# Designing a minibinder against a thioesterase domain-containing protein

The target was a thioesterase domain-containing protein: MNAEYPHWQTVPLRWKDNDVYGHVNNVVHYSVMDTVINTWLIERGRLDIETGEVIGLCVESQCKYHASVSFPGELEVGLRVGHLGRSSVRYEVGMYSKETVIAEGHFVHVFVDRESRRPVPVEGLLRSALEELRTGLG

The starting minibinder was: DNNRFITQTLIYDPESDTAIFTFEVYDADDGEDFEYRIVVEINLEDPSKSRLRIRSKGDDPEEIEPKDLTEEDLEIIEEAIDLVLLLISR

A model of the two together, with the target as the first chain:
């Protein structure tokens, strides 16, 4: 992995991820990217997705799917934050197999109150965790 | 690989509870323009107003009829629909 991403997660391919044509389809790739983001938010950011008052809404995503991959194997997923606003976050994600880019994307979350769905500031451990993913100023 | 790649864009408006998914299918040899675009508009408040359209490229896009699609194109559309269903299930 290169220094372009401060966080990397290895995700093994599963036999069931192959479609009937012997390739992992784009739904799986998107789902893996989404999972890596939410894993970081839950484990490092301590986001309480079950009962917390703050939730992240994905209001935009864009993914480019470059190449096919098949079971067996592993995906290497890089995660960084390109922009961290008051209530919003732009994640940038790269997915690789054996150093070949499989997919790239970005996701934008707006953090909102669960009940009102109005934006709330990103604070505390959640903000600290997201700051860790920024490409820093020295 | 068949020299094609796909981009996917999601825009969700929480006020109207409407999501627009756009999938652009590219020929890798051409690289700069999509061959066609799949647009799925989901109205979560009234699902009967949801629609799927397949549009040709260019400034004056035309709808592509399902009967004019290859088996490969239908697989891409099925993947797009599966992704939409995953995202709206949250």

All structures and outcomes below were predicted by computer, and none was confirmed by experiment.

## The binder's first strand

The variant D1Q+T9Q+L87G was a poorer predicted binder than the starting design. In the binder's first strand, Thr9 had hydrogen-bonded to the target's Gln62, while Leu87 in its helix had rested against the target's Tyr30. Binder Asp1 had no lasting contact. The variant could not be placed reliably on the target. Glycine removes a hydrophobic side chain and tends to destabilize helices, but the longer glutamine at position 9 may also have mattered.

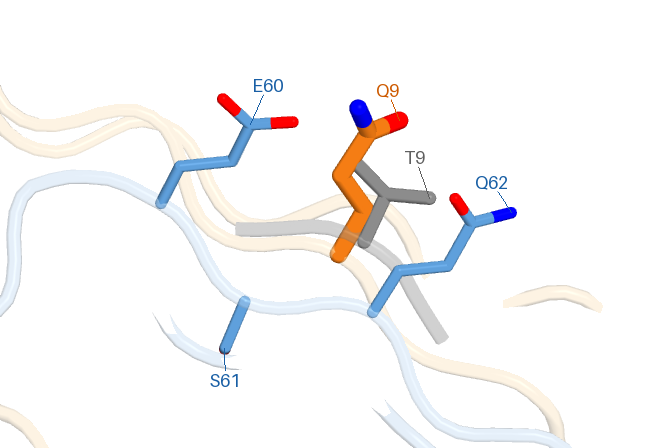
T9Q with target Glu60, Ser61 and Gln62, showing the old side chain in gray, the new one in orange and target residues in blue. In every panel, a dashed line is a polar contact in that particular model; the description keeps to bonds found in a majority of the models.

Predicted affinity also decreased with D1N+Y12M. The backbone of binder Tyr12 had hydrogen-bonded to that of target Val59, helping to pair the two proteins' strands. Methionine can make the same bond, and with no trustworthy model of the new complex, the contacts left the loss unexplained.

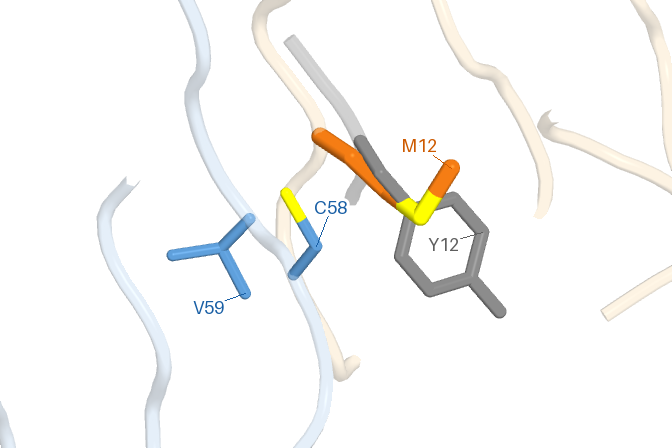
Y12M with target Cys58 and Val59.

With Y12L alone, the binder was predicted to bind more weakly, and its placement was again uncertain. This isolated the Tyr12 side chain as important, even though the residue's contact ran through its backbone. Perhaps the aromatic ring helped hold the end of the strand in position.

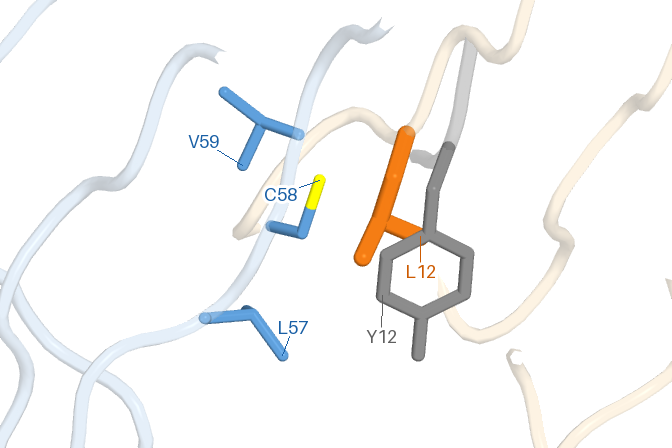
Y12L with target Leu57, Cys58 and Val59.

## The binder's helix and the neighboring strand

L83F increased predicted affinity and became the parent, the design on which further substitutions were made. In the binder's helix, Leu83 had touched target Tyr30. Phenylalanine kept that contact and also reached Asn26 and Val27 on the target's helix, so the larger ring probably covered this surface more fully.

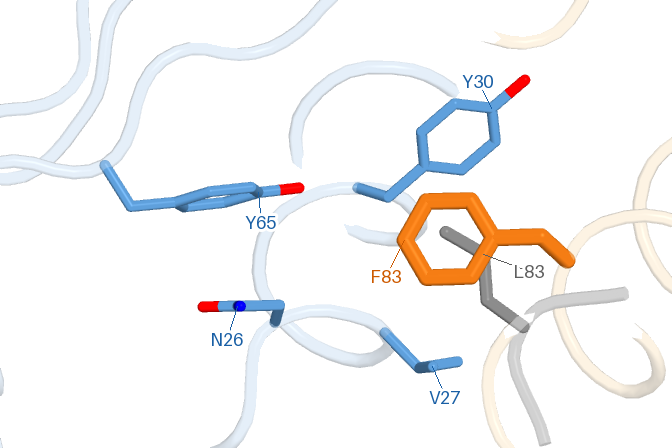
L83F with target Asn26, Val27, Tyr30 and Tyr65.

Adding I11V+L87A gave a poorer predicted binder. Binder Ile11 had lain against target Glu60, whereas valine only grazed target Val59. Binder Leu87 met target Cys58 in this parent, but alanine found no steady partner. Both substitutions trimmed nonpolar surface, and new contacts elsewhere, including a hydrogen bond from binder Tyr12 to target Arg117, apparently did not compensate.

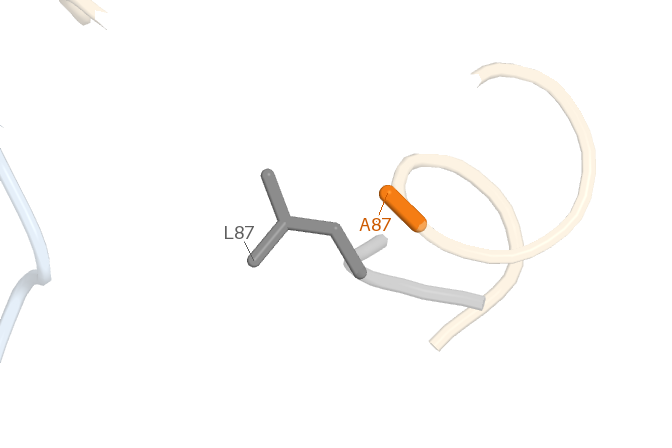
L87A with the old binder laid onto the new pose, and no target residue near enough to draw.

Predicted affinity decreased sharply with T7I+E79K. Binder Thr7 had brushed target Cys63 and Lys64, and binder Glu79 had leaned on target Val27. The variant lost a hydroxyl on the strand and reversed a charge on the helix. No dependable arrangement of the complex emerged to show which mattered.

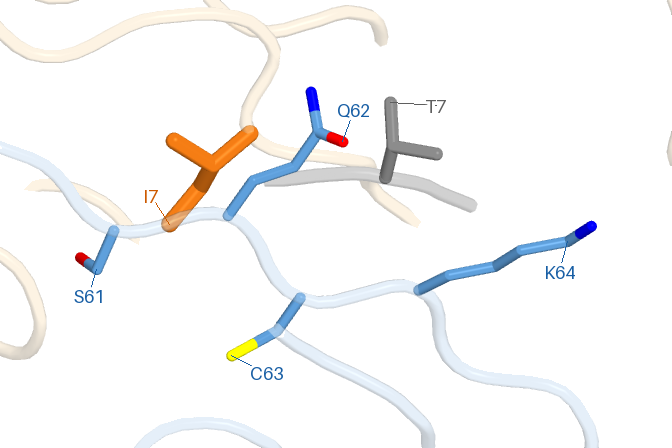
T7I laid onto the parent's pose, with target Ser61, Gln62, Cys63 and Lys64.

The single substitution F83V was predicted to weaken binding. Valine still touched target Val27 and Tyr30 but no longer reached Asn26, although binder Glu79 picked up a contact with target Asn25. Valine's shorter reach and its low preference for helices were both plausible causes.

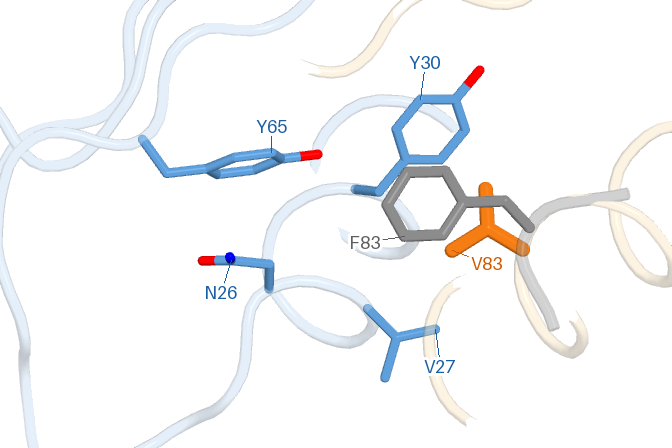
F83V with target Asn26, Val27, Tyr30 and Tyr65.

## Around the target's Tyr30 and Cys58

Q8V+L10I was predicted to bind more tightly, and both substitutions were carried forward. Binder positions 8 and 10 kept their backbone hydrogen bonds to target Cys63 and Ser61, respectively. Val8 gave up glutamine's hydrogen bond to target Tyr65 but stayed against that residue, and both new side chains now met target Tyr30.

Valine and isoleucine branch close to the backbone, which suits a strand, and their nonpolar surfaces suit an aromatic neighbor. Either property could have helped, at either position.

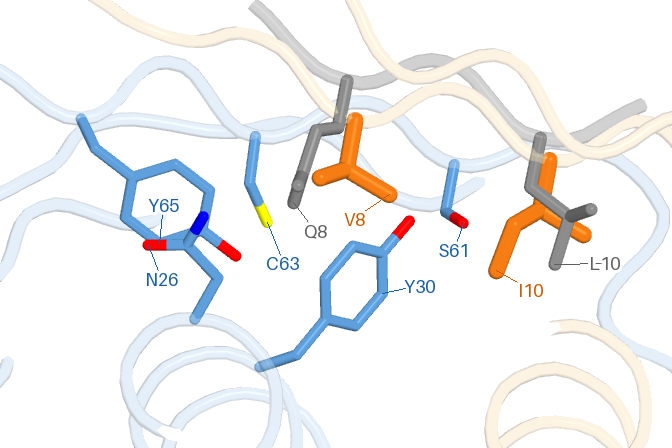
Q8V+L10I with target Asn26, Tyr30, Ser61, Cys63 and Tyr65.

On this parent, T7I+L87M decreased predicted affinity. Binder Ile7 added target Gln62 to threonine's contact with Lys64. Binder Leu87 had nestled among target Tyr30, Cys58 and Phe107, of which methionine kept only Cys58. The binder also shifted: its Val8 gained a backbone hydrogen bond to target Tyr30, but its Phe83 left target Asn26 and Val27, and its Leu86 left target Ser31. Looser packing between the helices may have outweighed the gains along the strand.

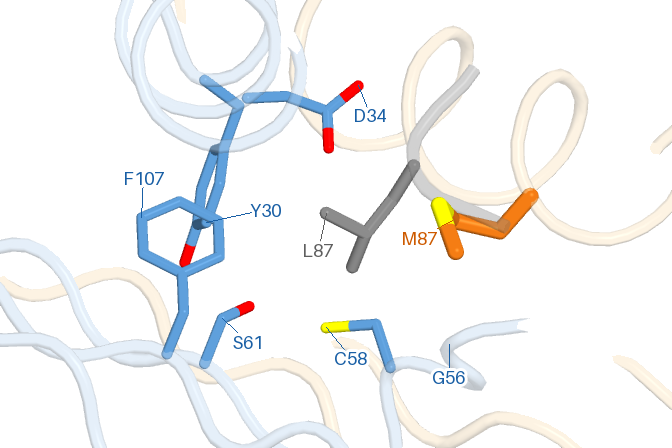
L87M with target Tyr30, Asp34, Gly56, Cys58, Ser61 and Phe107.

Y12L+P14Q+F23I was a far poorer predicted binder, with no reliable position on the target. Binder Tyr12 had both hydrogen-bonded to and rested on target Val59, and Pro14, in the following loop, had touched target Leu57. Phe23, in the binder's second strand, had no steady target contact but may have supported the fold. The result agreed with the earlier loss from Y12L, though all three substitutions could have contributed.

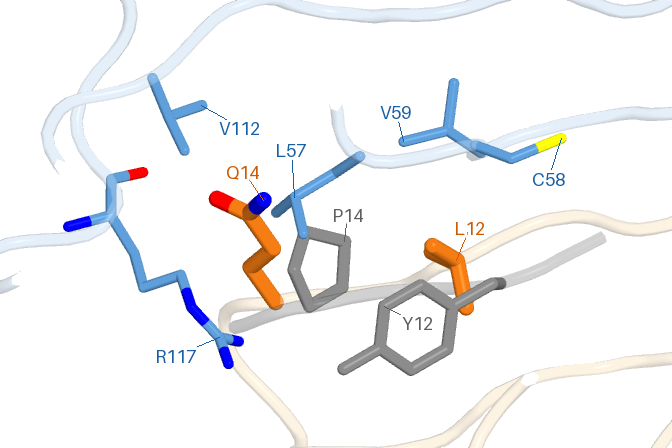
Y12L+P14Q laid onto the parent's pose, with target Leu57, Cys58, Val59, Val112 and Arg117.

With G31P+F83M+L87M, predicted affinity increased, and this variant became the parent. Binder Met83 kept target Val27 and Tyr30 but lost Asn26, while binder Met87 kept target Tyr30 and Cys58 but lost Phe107. The binder's loop position 31 had no steady contact before or after. The contacts therefore did not explain the gain. Proline may have stiffened the loop, or the flexible methionines may have let the helix settle more comfortably.

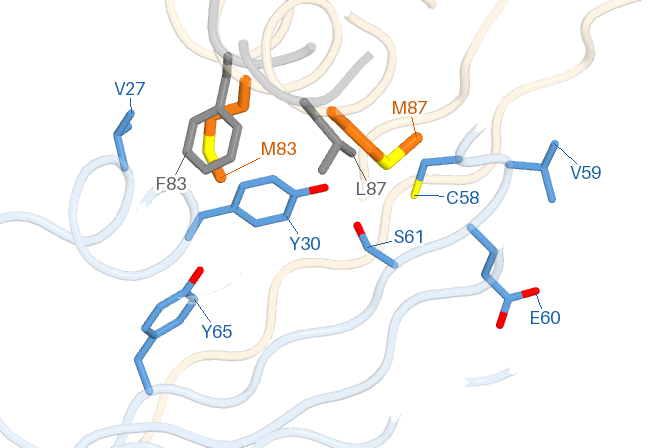
F83M+L87M with target Val27, Tyr30, Cys58, Val59, Glu60, Ser61 and Tyr65.

## Along the paired strands and facing helices

T7I+L86I produced a better predicted binder, and both substitutions were kept. Binder Ile7 again spanned target Gln62 and Lys64, where threonine had met only Lys64. Binder Ile86 retained leucine's contacts with target Tyr30 and Ser31 and added Asp34. Elsewhere, binder Glu79 and Asp82 settled against target Val27, and target Tyr30 gained binder Ile10 as a partner while losing Met87.

Broader contact between the helices was a plausible reason for the gain. T7I had also appeared in two poorer variants and was never tried alone, so its own contribution stayed unknown.

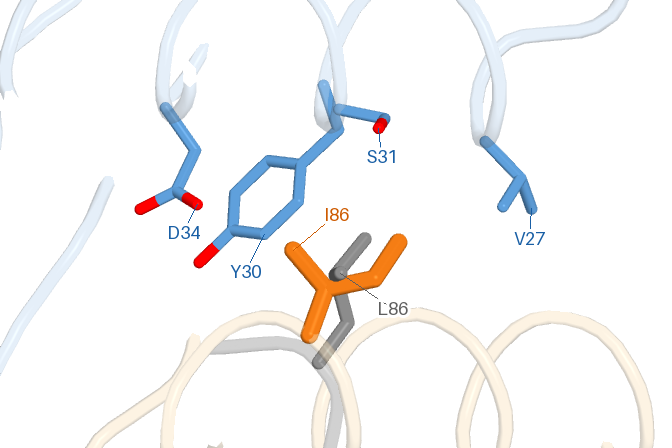
L86I with target Val27, Tyr30, Ser31 and Asp34.

The variant T9F+M87L was predicted to bind much more weakly and could not be positioned with confidence. Binder Thr9 had touched and hydrogen-bonded to target Gln62, while binder Met87 had stretched along target Cys58, Val59 and Glu60. Phenylalanine replaces a small hydrogen-bonding side chain with a bulky ring. Since Leu87 had served in earlier parents, T9F was the likelier cause, though the two were not separated.

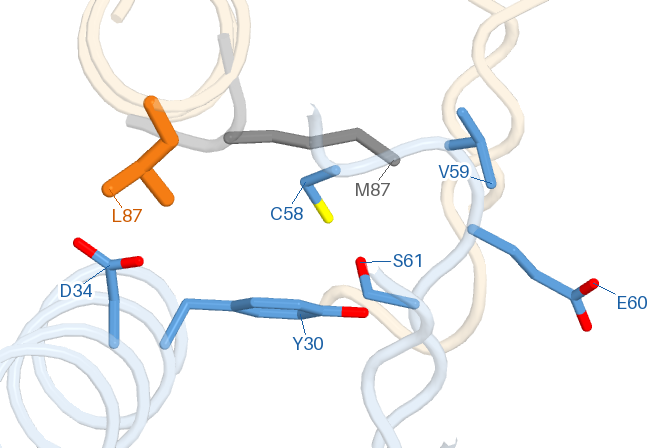
M87L with target Tyr30, Asp34, Cys58, Val59, Glu60 and Ser61.

I6V+I11R+M83F brought a large decrease in predicted affinity. Binder Val6 kept the backbone hydrogen bond to target Tyr65 but lost isoleucine's packing against it. Binder Arg11 stayed against target Glu60 and added a salt bridge, and binder Phe83 touched target Asn26, Val27 and Tyr30, just as methionine did in this parent. Meanwhile, binder Tyr12 and Glu79 lost their packing against target Val59 and Val27, respectively. The new charge pair apparently could not offset a poorer overall fit.

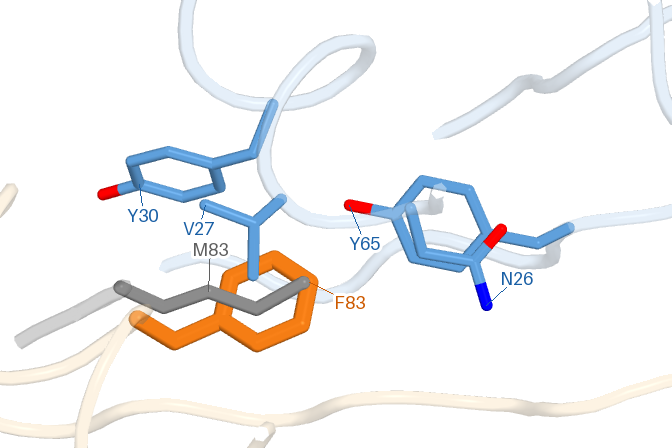
M83F with target Asn26, Val27, Tyr30 and Tyr65.

Combining I7F+I11L+E79H gave a much poorer predicted binder, with no credible bound arrangement. In the parent, binder Ile7 had contacted target Gln62 and Lys64, binder Ile11 target Glu60, and binder Glu79 target Val27. Replacing two strand-favoring isoleucines may have unsettled the pairing, and the helix lost a negative charge at the same time.

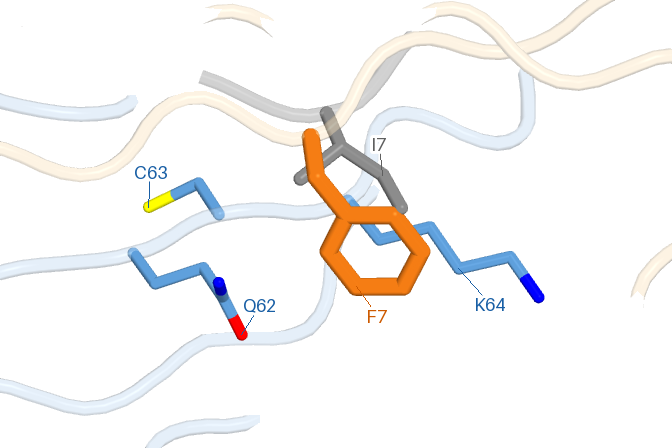
I7F with target Gln62, Cys63 and Lys64.

On its own, M83F was predicted to bind far more weakly. The ring kept target Val27 and Tyr30 but traded Asn26 for Ser31. Binder Tyr12 lost its packing against target Val59, as did binder Asp82 against target Val27. Phenylalanine had beaten leucine and valine here earlier, so its value seemed to depend on its surroundings. With binder positions 8, 10, 86 and 87 all changed, a rigid ring may have fitted less easily than a flexible chain.

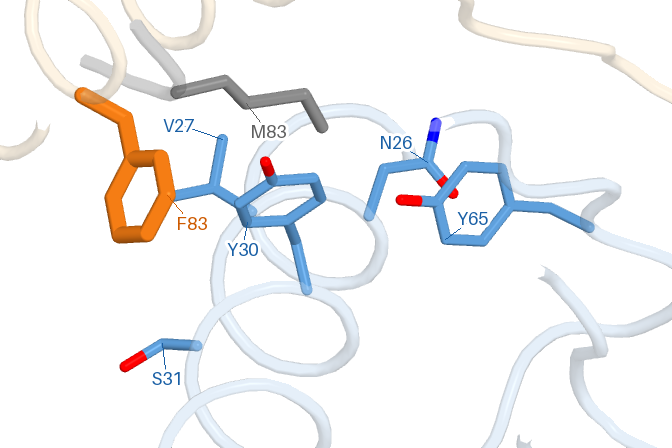
M83F with target Asn26, Val27, Tyr30, Ser31 and Tyr65.

## The whole interface

The best design carried T7I+Q8V+L10I+G31P+L83M+L86I+L87M. It was a far better predicted binder than the start, and its interface was modelled with confidence.

Its sequence was: DNNRFIIVTIIYDPESDTAIFTFEVYDADDPEDFEYRIVVEINLEDPSKSRLRIRSKGDDPEEIEPKDLTEEDLEIIEEAIDMVLIMISR

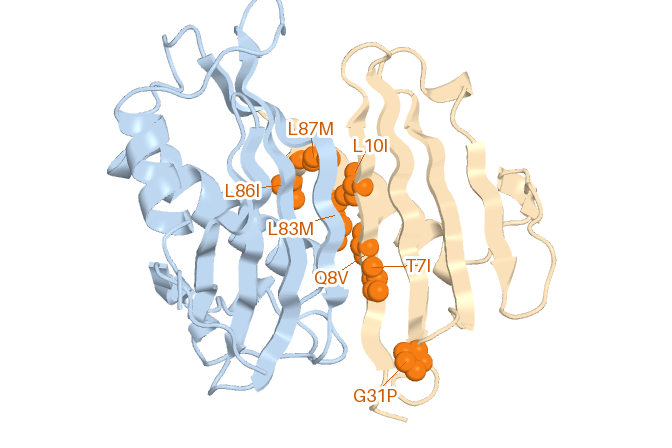
The final complex, with the target pale blue, the binder pale orange and side chains that differ from the start as orange spheres.

The predictions favored a binder strand whose backbone, at positions 6, 8, 10 and 12, paired with target Tyr65, Cys63, Ser61 and Val59. Side chains branched near the backbone suited this strand: Ile6 and Val8 against target Tyr65, Ile10 against target Tyr30, and Ile7 and Ile11 along target Gln62, Lys64 and Glu60. Binder Thr9 supplied a hydrogen bond to target Gln62, and Tyr12 and Pro14 covered target Val59 and Leu57.

On the binder's helix, they favored sizable nonpolar side chains: flexible Met83 against target Asn26, Val27 and Tyr30, Ile86 against target Tyr30, Ser31 and Asp34, and Met87 beside target Cys58.

The predictions argued most directly against leucine at binder position 12, valine at 83, and phenylalanine at 83 once its surroundings had changed. Less directly, through combined substitutions, they disfavored glycine or alanine at binder position 87 and the replacements tried for Thr9, Ile11 and Glu79.